User: An arginine on a loop, flanked by leucines, marks this site on an anti-sigma factor antagonist from Sphingomonadales.

Target: MSDPNLIRVEHPRLDAAIAPAFKDEVTTRVAQGERRVLLDLSAVQFMDSTGLGVLVSLLKRMGGDGRIAVIGAGPAVLKLLQLTRLDTLFAICGSEDEARDALRG

Starting nanobody: QVQLVESGGGLVQPGGSLRLSCAASGSISHVVAMGWYRQAPGKQRELVAHILIGDFLFYADSVKGRFTISRDNAKNTVYLQMNSLKPEDTAVYYCNEAYMRPGRGGRYGTEVYQSWGQGTQVTVSS

Structure prediction before any mutation:
């Protein structure tokens, strides 16, 4: 089983100012139809609706078989994912090993 | 401020069907999630189904294949079609919307708020 596509997000804020650059980065690094992405949000301290929109676009680009596991989400980012219920679409994991396990099953 | 009104609950035999409706009114910002929760007596309220930003759908495992969530944007209405109903589906069903508003003063970013309906009873008796 191949390793998932690991995307380490290096932006401390995922907001309207960064969203275009973040979207370009994601579309360059994640092929349409990609089935497994490990998303490292450990550097991200803030996210708003435009940042969420990029995450939604990533999931759409991956298609119906796509799975995203998230690691490193801080308290503010995690709360936003929970309040918007996007945590029901992503596997929220405590470690890279846990995330790799979630993406196998 | 969003106001939610549920309808469509009632008494039905096992194997039967019901369709719940939830009409939203009032000031509506960016809606990021809308859907249905349920609460049986003595139990915690649990998520049943929702439509998320980007039109992604989620269903609880206990209802997959039996329930279908949909919406009519022109009417600001969310529906839950419940087929093959079982006694364990008996609960009060609550409509819920989560939405974003700009933070105060522009420097605080986006805040997420929720609105709840008053609930509609669904009873499935054998």
């Amino acid at each position: 089983m191949s390793d998932p596509n690991l995307i380490r997000v290096e932006h401390p804020r995922l907001d309207a100012a960064i969203a275009p650059a973040f979207k370009d980065e994601v579309t360059t690094r994640v092929a349409q139809g990609e089935r497994r992405v490990l998303l490292d949000l450990s550097a991200v301290q803030f996210m708003d609706s435009t940042g969420l929109g990029v995450l939604v676009s990533l999931l759409k680009r991956m298609g119906g078989d796509g799975r995203i596991a998230v690691i490193g989400a801080g308290p503010a980012v995690l709360k936003l994912l929970q309040l918007t219920r996007l945590d029901t679409l992503f596997a929220i994991c405590g470690s890279e090993d846990e995330a790799r396990d979630a993406l196998r099953g | 401020q969003v106001q939610l009104v549920e309808s469509g609950g009632g008494l039905v035999q096992p194997g039967g069907s019901l369709r719940l409706s939830c009409a939203a009114s009032g000031s509506i910002s960016h809606v990021v999630a809308m859907g249905w929760y349920r609460q049986a007596p003595g139990k915690q309220r649990e998520l049943v189904a929702h439509i998320l930003i980007g039109d992604f759908l989620f269903y609880a495992d206990s209802v997959k294949g039996r329930f279908t969530i949909s919406r009519d944007n022109a009417k600001n209405t969310v529906y839950l079609q419940m087929n093959s109903l079982k006694p364990e589906d008996t609960a009060v069903y609550y409509c819920n919307e989560a939405y974003m508003r700009p933070g105060r003063g522009g420097r605080y970013g986006t805040e997420v708020y929720q609105s709840w309906g008053q609930g509609t009873q669904v009873t499935v008796s054998s």

How do they meet?

Advisor: Numbering each chain sequentially, that arginine is target R85, hydrogen-bonded by binder Y37, N96 and Q114. CDR2 covers target V56, L86 and L89, while CDR3 reaches target S49 and L83. Every structure and change in binding here is computed rather than measured.

User: Each trial modifies the template, the best design so far. What does F56Y+F58N+G103S+T110Y do?

Advisor: It is predicted to diminish binding. In the template, binder F56 lies against target V56, L59, K60 and L89, and binder F58 against target T88. The variant has no reliable pose, so disrupted aromatic packing is only a possible cause.

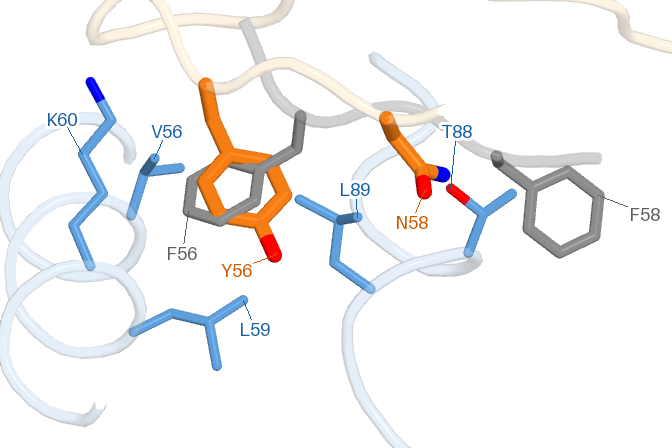
F56Y+F58N, with old side chains gray, new ones orange, and target V56, L59, K60, T88 and L89 blue. Only one of the repeated predictions is pictured each time, with dashes for its possible hydrogen bonds; the description keeps to bonds found in a majority of the models.

User: And I53V+M100R+T110S+Q114E?

Advisor: This is computed to be unfavorable. It shortens binder I53, which touches target V56 and L86, and puts charges where the binder meets target S49 and R85. The new contacts are uncertain.

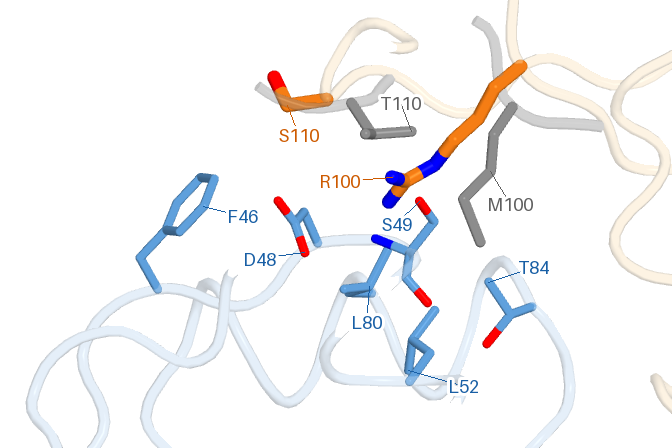
M100R+T110S overlaid on the template's pose, near target D48 and S49.

User: What about L52K+F58Q+V112F+Q114Y?

Advisor: Binding is predicted to diminish sharply. Binder L52 rests on target R85 and L89, where lysine might be repelled by the arginine, but no dependable pose confirms this.

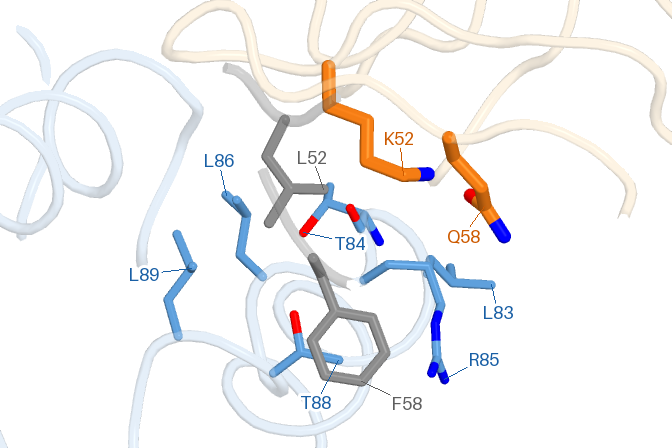
L52K+F58Q near target R85, T88 and L89.

User: And the opposite charge, in L52E+G54S?

Advisor: That is predicted to be very harmful too, and its placement is unclear. Position 52 may prefer an uncharged side chain, or serine may disturb the backbone hydrogen bond between binder G54 and target K60.

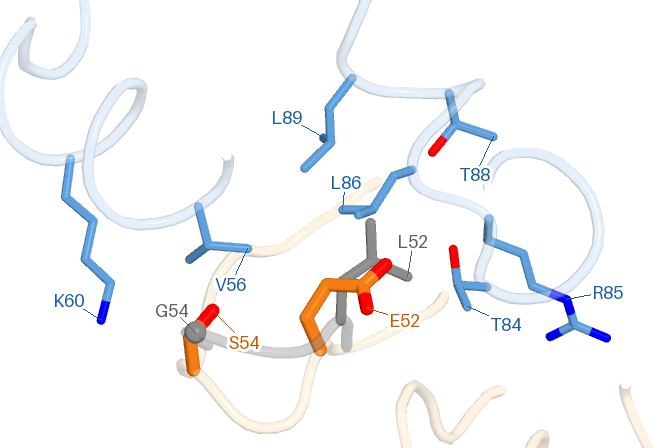
L52E+G54S overlaid on the template's pose, near target K60 and R85.

User: How does G54W+F58H+T110N+V112M fare?

Advisor: It is computed to be unfavorable. The replaced residues meet target K60, T88 and L83. Tryptophan may crowd the glycine's position, though the variant cannot be placed reliably.

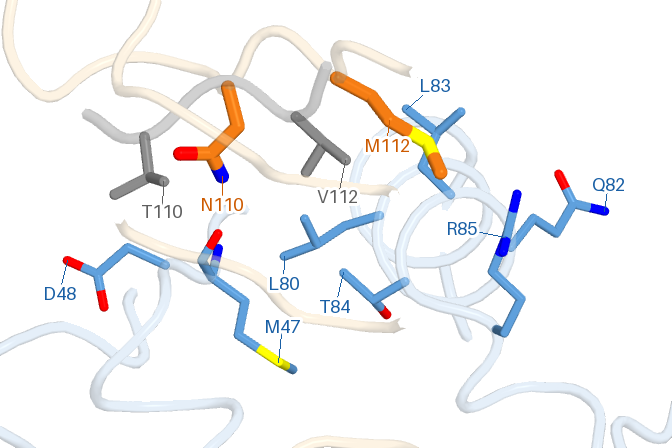
V112M+T110N overlaid on the template's pose, near target D48 and L83.

User: What about F56W alone?

Advisor: The substitution is predicted to be harmful. Phenylalanine fits against target V56, L59, K60 and L89. No clear pose emerges for tryptophan, which may be too bulky there.

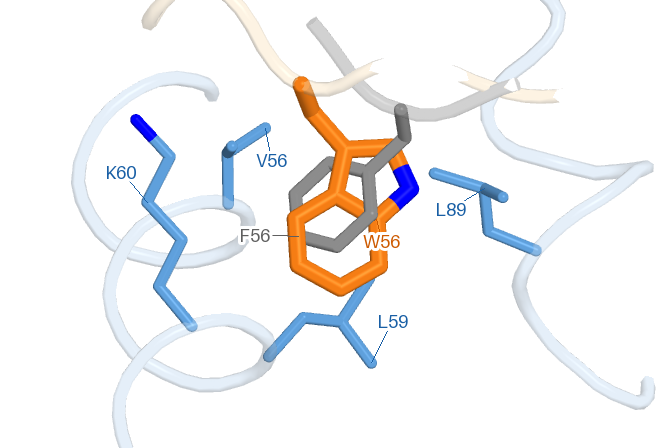
F56W near target V56, L59, K60 and L89.

User: And Q114E alone?

Advisor: It is predicted to be harmless, without a gain, so the template stays. Glutamate trades the hydrogen bond to target R85 for packing against target L83, forming no salt bridge. The second trial's setback therefore probably involves its other substitutions.

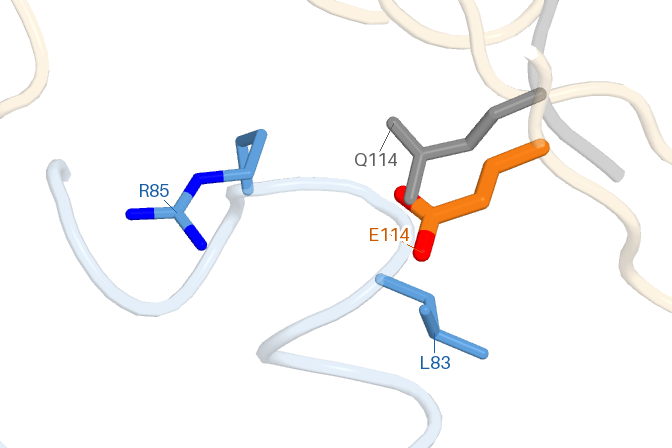
Q114E near target L83 and R85.

User: What does L52F+F56L+M100F+V112Y do?

Advisor: The set is predicted to diminish binding. All the replaced residues touch the target, including its S49, V56, L83 and R85. Without a trustworthy new pose, the cause is unresolved.

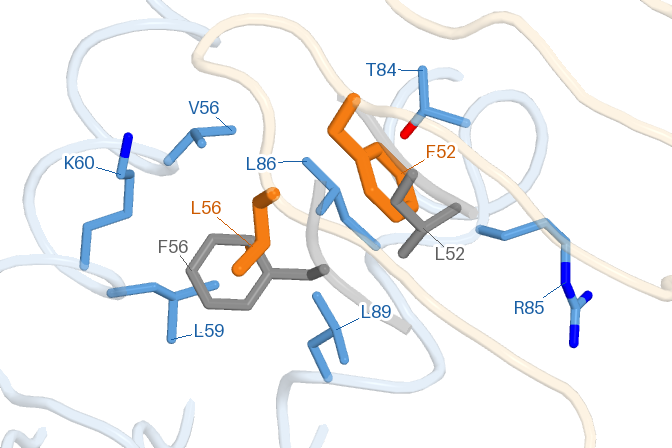
L52F+F56L near target V56, R85 and L89.

User: And E at position 30, as part of H30E+F58R+G103Y+Y108D?

Advisor: This is predicted to boost binding greatly and becomes the template. Binder E30 hydrogen-bonds to target S49, where histidine has no steady contact. Binder R58 replaces simple packing on target T88 with hydrogen bonds to T88 and the R85 backbone, and leans on target L89. Binder D108 forms a salt bridge with target R13, whereas tyrosine only grazes target F46. Binder Y103 finds no steady partner. Better polar pairing plausibly helps, but no substitution can be credited alone.

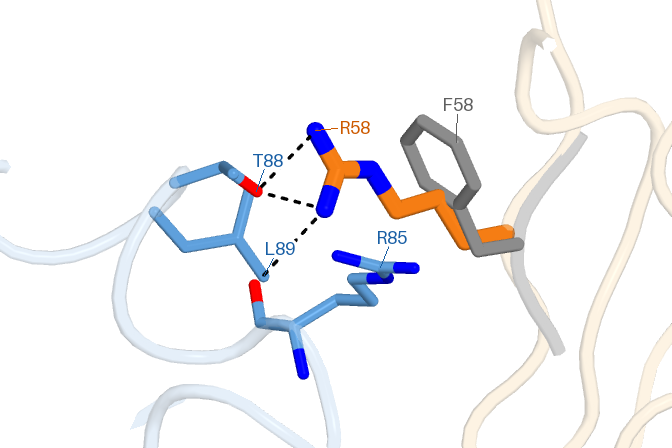
F58R near target R85, T88 and L89, with the old binder overlaid on the new pose.

User: What about L52I+R107M?

Advisor: The pair is computed to be neutral and is not kept. Isoleucine retains contact with target L86 but not T84, and methionine skims target Q45. Binder D108 loses its salt bridge, suggesting that it is dispensable.

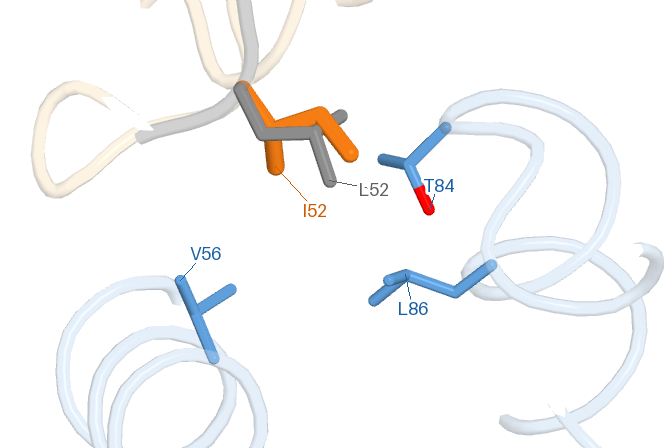
L52I near target V56, T84 and L86.

User: And G54T+A98M+G109S+V112A?

Advisor: It is predicted to be very harmful. Alanine gives up valine's backbone hydrogen bond to target K79 and most of its packing on target L80 and L83. Methionine extends from target L83 to T84, while binder A33 and Q114 lose contact there, possibly through crowding. Threonine keeps the bond to target K60.

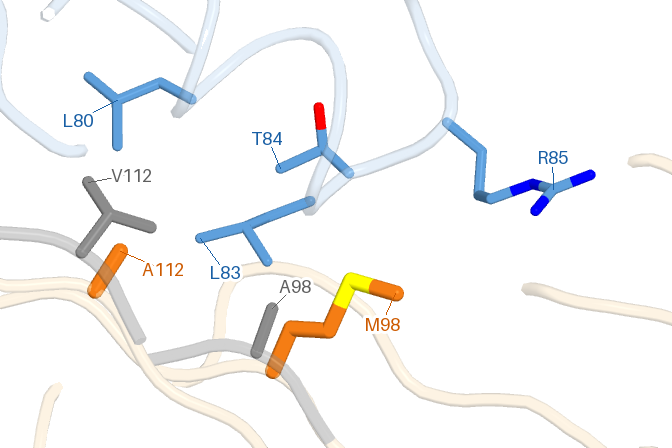
V112A+A98M near target L80, L83 and T84.

User: What does L52A do?

Advisor: Binding is predicted to diminish. Alanine still touches target T84 but no longer reaches target L86, and binder R58 loses its hold on target R85 and L89. This hydrophobic patch seems to need a longer side chain.

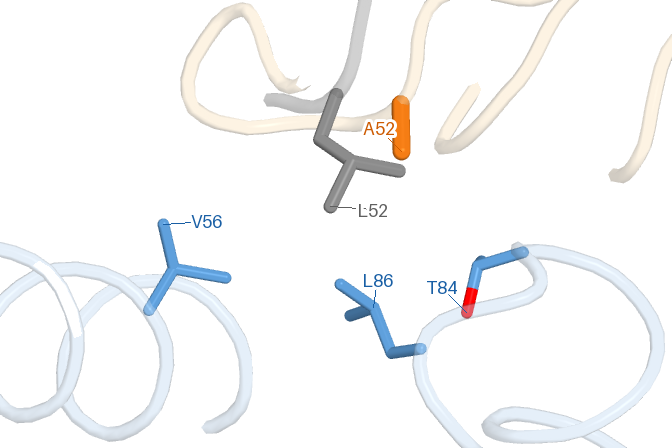
L52A near target V56, T84 and L86.

User: How about V112L+Y113L?

Advisor: This is computed to be unfavorable. Binder L112 still meets target L80 and L83 but loses the backbone bond to target K79, while position 113 stays peripheral. CDR2 contacts also rearrange, so the binder may sit differently.

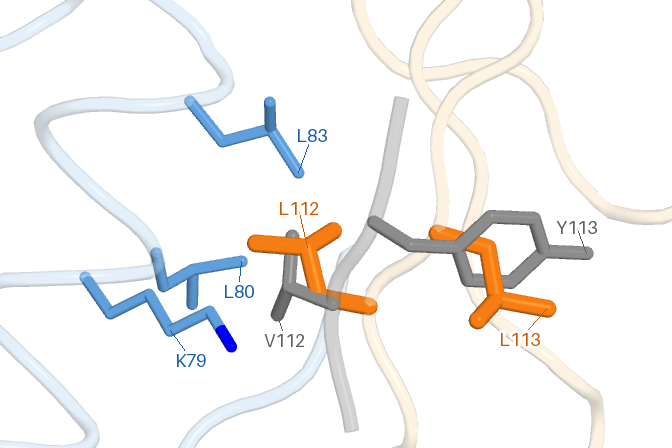
V112L+Y113L near target K79, L80 and L83.

User: And D55E+V112T?

Advisor: These are predicted to be harmless, and the template is unchanged. Threonine, shaped like valine, keeps target K79 and L80, though not L83. Either acid at position 55 only brushes target K60.

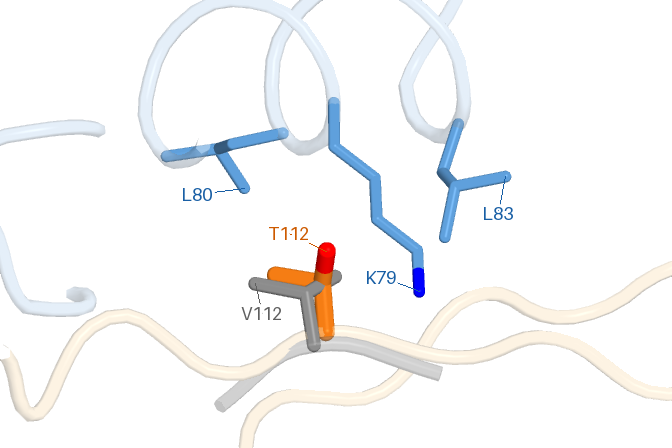
V112T near target K79, L80 and L83.

User: What about A98V?

Advisor: It is predicted to be helpful and is carried forward. Like alanine, valine rests against target L83, and its extra methyl groups probably fill that nonpolar space better.

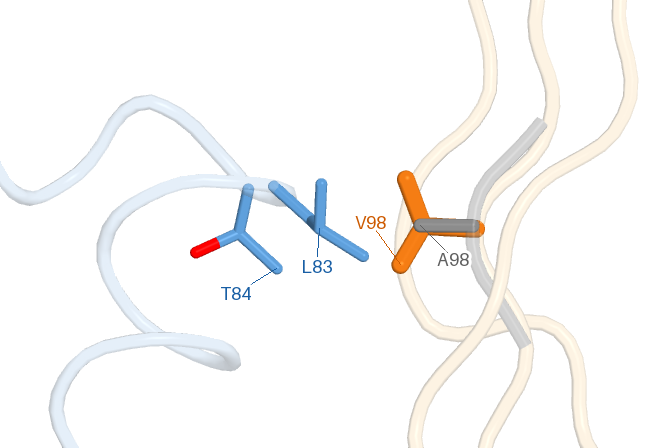
A98V near target L83 and T84.

User: And G109R+V112A?

Advisor: The pair is computed to be favorable and joins the template. Arginine, like glycine, only grazes target F46. Alanine keeps target L80 but loses K79 and L83, while binder T110 gains target A76. These contacts do not clearly explain the gain, but V112A, also present in an unfavorable set earlier, is tolerated in this context.

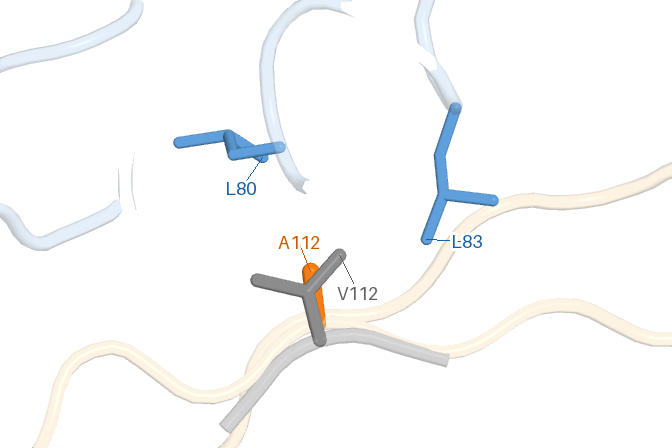
V112A near target L80 and L83.

User: What does I53L+V98Y do?

Advisor: It is predicted to diminish binding greatly. Binder I53 sits against target S49 and L52, and binder V98 against target L83 and T84. Tyrosine may overfill that space, but the new pose is uncertain and leucine could contribute.

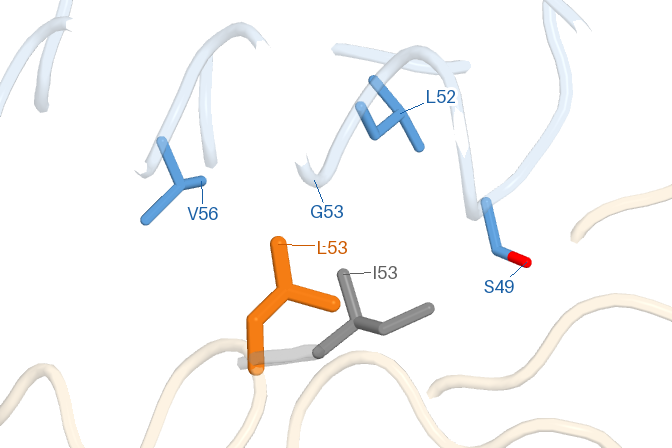
I53L near target S49, L52, G53 and V56.

User: And M100K?

Advisor: That is computed to be strongly unfavorable. Methionine lies against target D48, S49 and L80. Lysine keeps L80 and hydrogen-bonds to the target M47 backbone, but binder T110 loses its own bond there and its contact with target A76, and binder D108 leaves target F46. A charge seems poorly suited to this partly nonpolar spot.

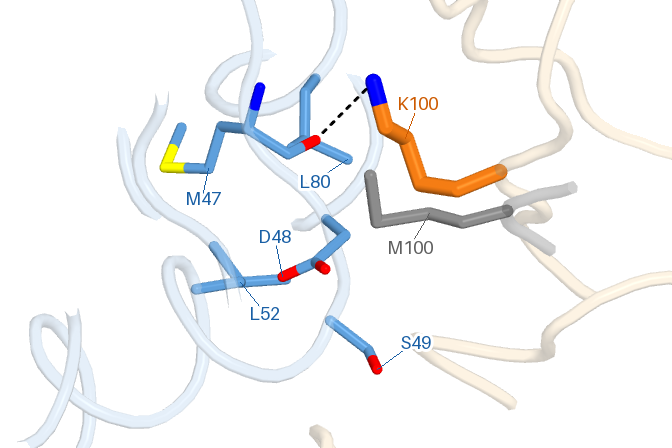
M100K near target M47, D48, S49 and L80.

User: How about E30L+L52Y?

Advisor: It is predicted to leave binding about the same and is not kept. Leucine touches target S49 without glutamate's hydrogen bond. Tyrosine keeps target V56 and L86 and adds a bond to the target T84 backbone, so gain and loss may cancel.

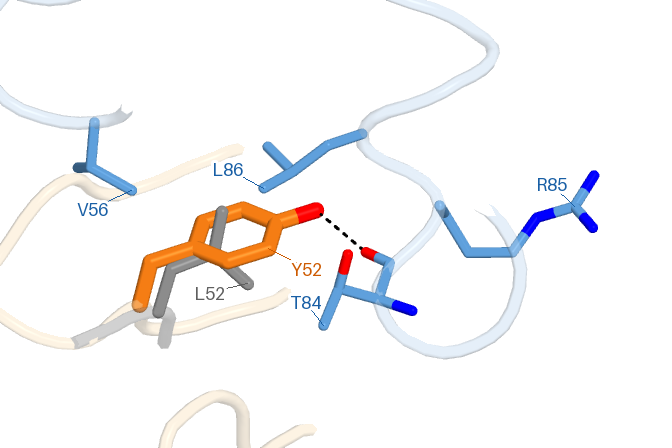
L52Y near target V56, T84 and L86.

User: Which design is best overall?

Advisor: The template carrying H30E+F58R+A98V+G103Y+Y108D+G109R+V112A has a confidently modelled interface and is predicted to bind far better than the start.

Its sequence: QVQLVESGGGLVQPGGSLRLSCAASGSISEVVAMGWYRQAPGKQRELVAHILIGDFLRYADSVKGRFTISRDNAKNTVYLQMNSLKPEDTAVYYCNEVYMRPYRGGRDRTEAYQSWGQGTQVTVSS

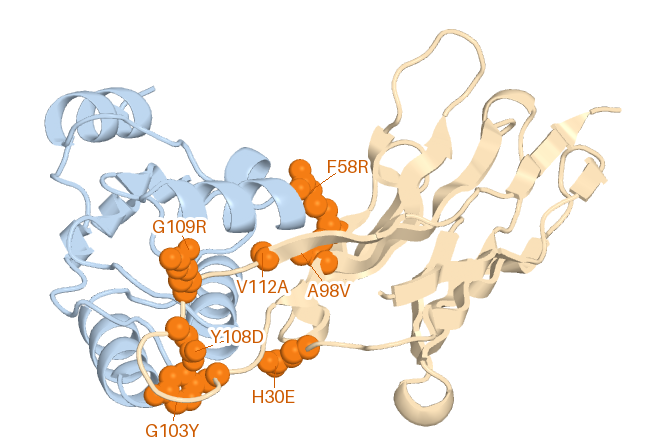
The final complex, with the target pale blue, the binder pale orange and substituted side chains as orange spheres.

User: What does this target want from a binder?

Advisor: The predictions favor a closely fitted hydrophobic center with polar partners around it. In CDR2, that means phenylalanine at 56 against target V56, K60 and L89, and a sizeable uncharged residue at 52 against target L86. Binder I53 and G54 are retained, though neither is tested alone. In CDR3, valine at 98 suits target L83 and T84, and methionine at 100 suits target D48, S49 and L80.

Around these, the predictions favor a combination including arginine at 58, bonding to target T88 and the R85 backbone, and glutamate at 30, bonding to target S49. Binder Y103 and D108 cover target F46, and a small residue at 112 meets target L80.

They argue against alanine at 52, tryptophan at 56 and lysine at 100. Charges at 52 and bulky residues at 98 also look unfavorable, although that evidence comes only from combined substitutions.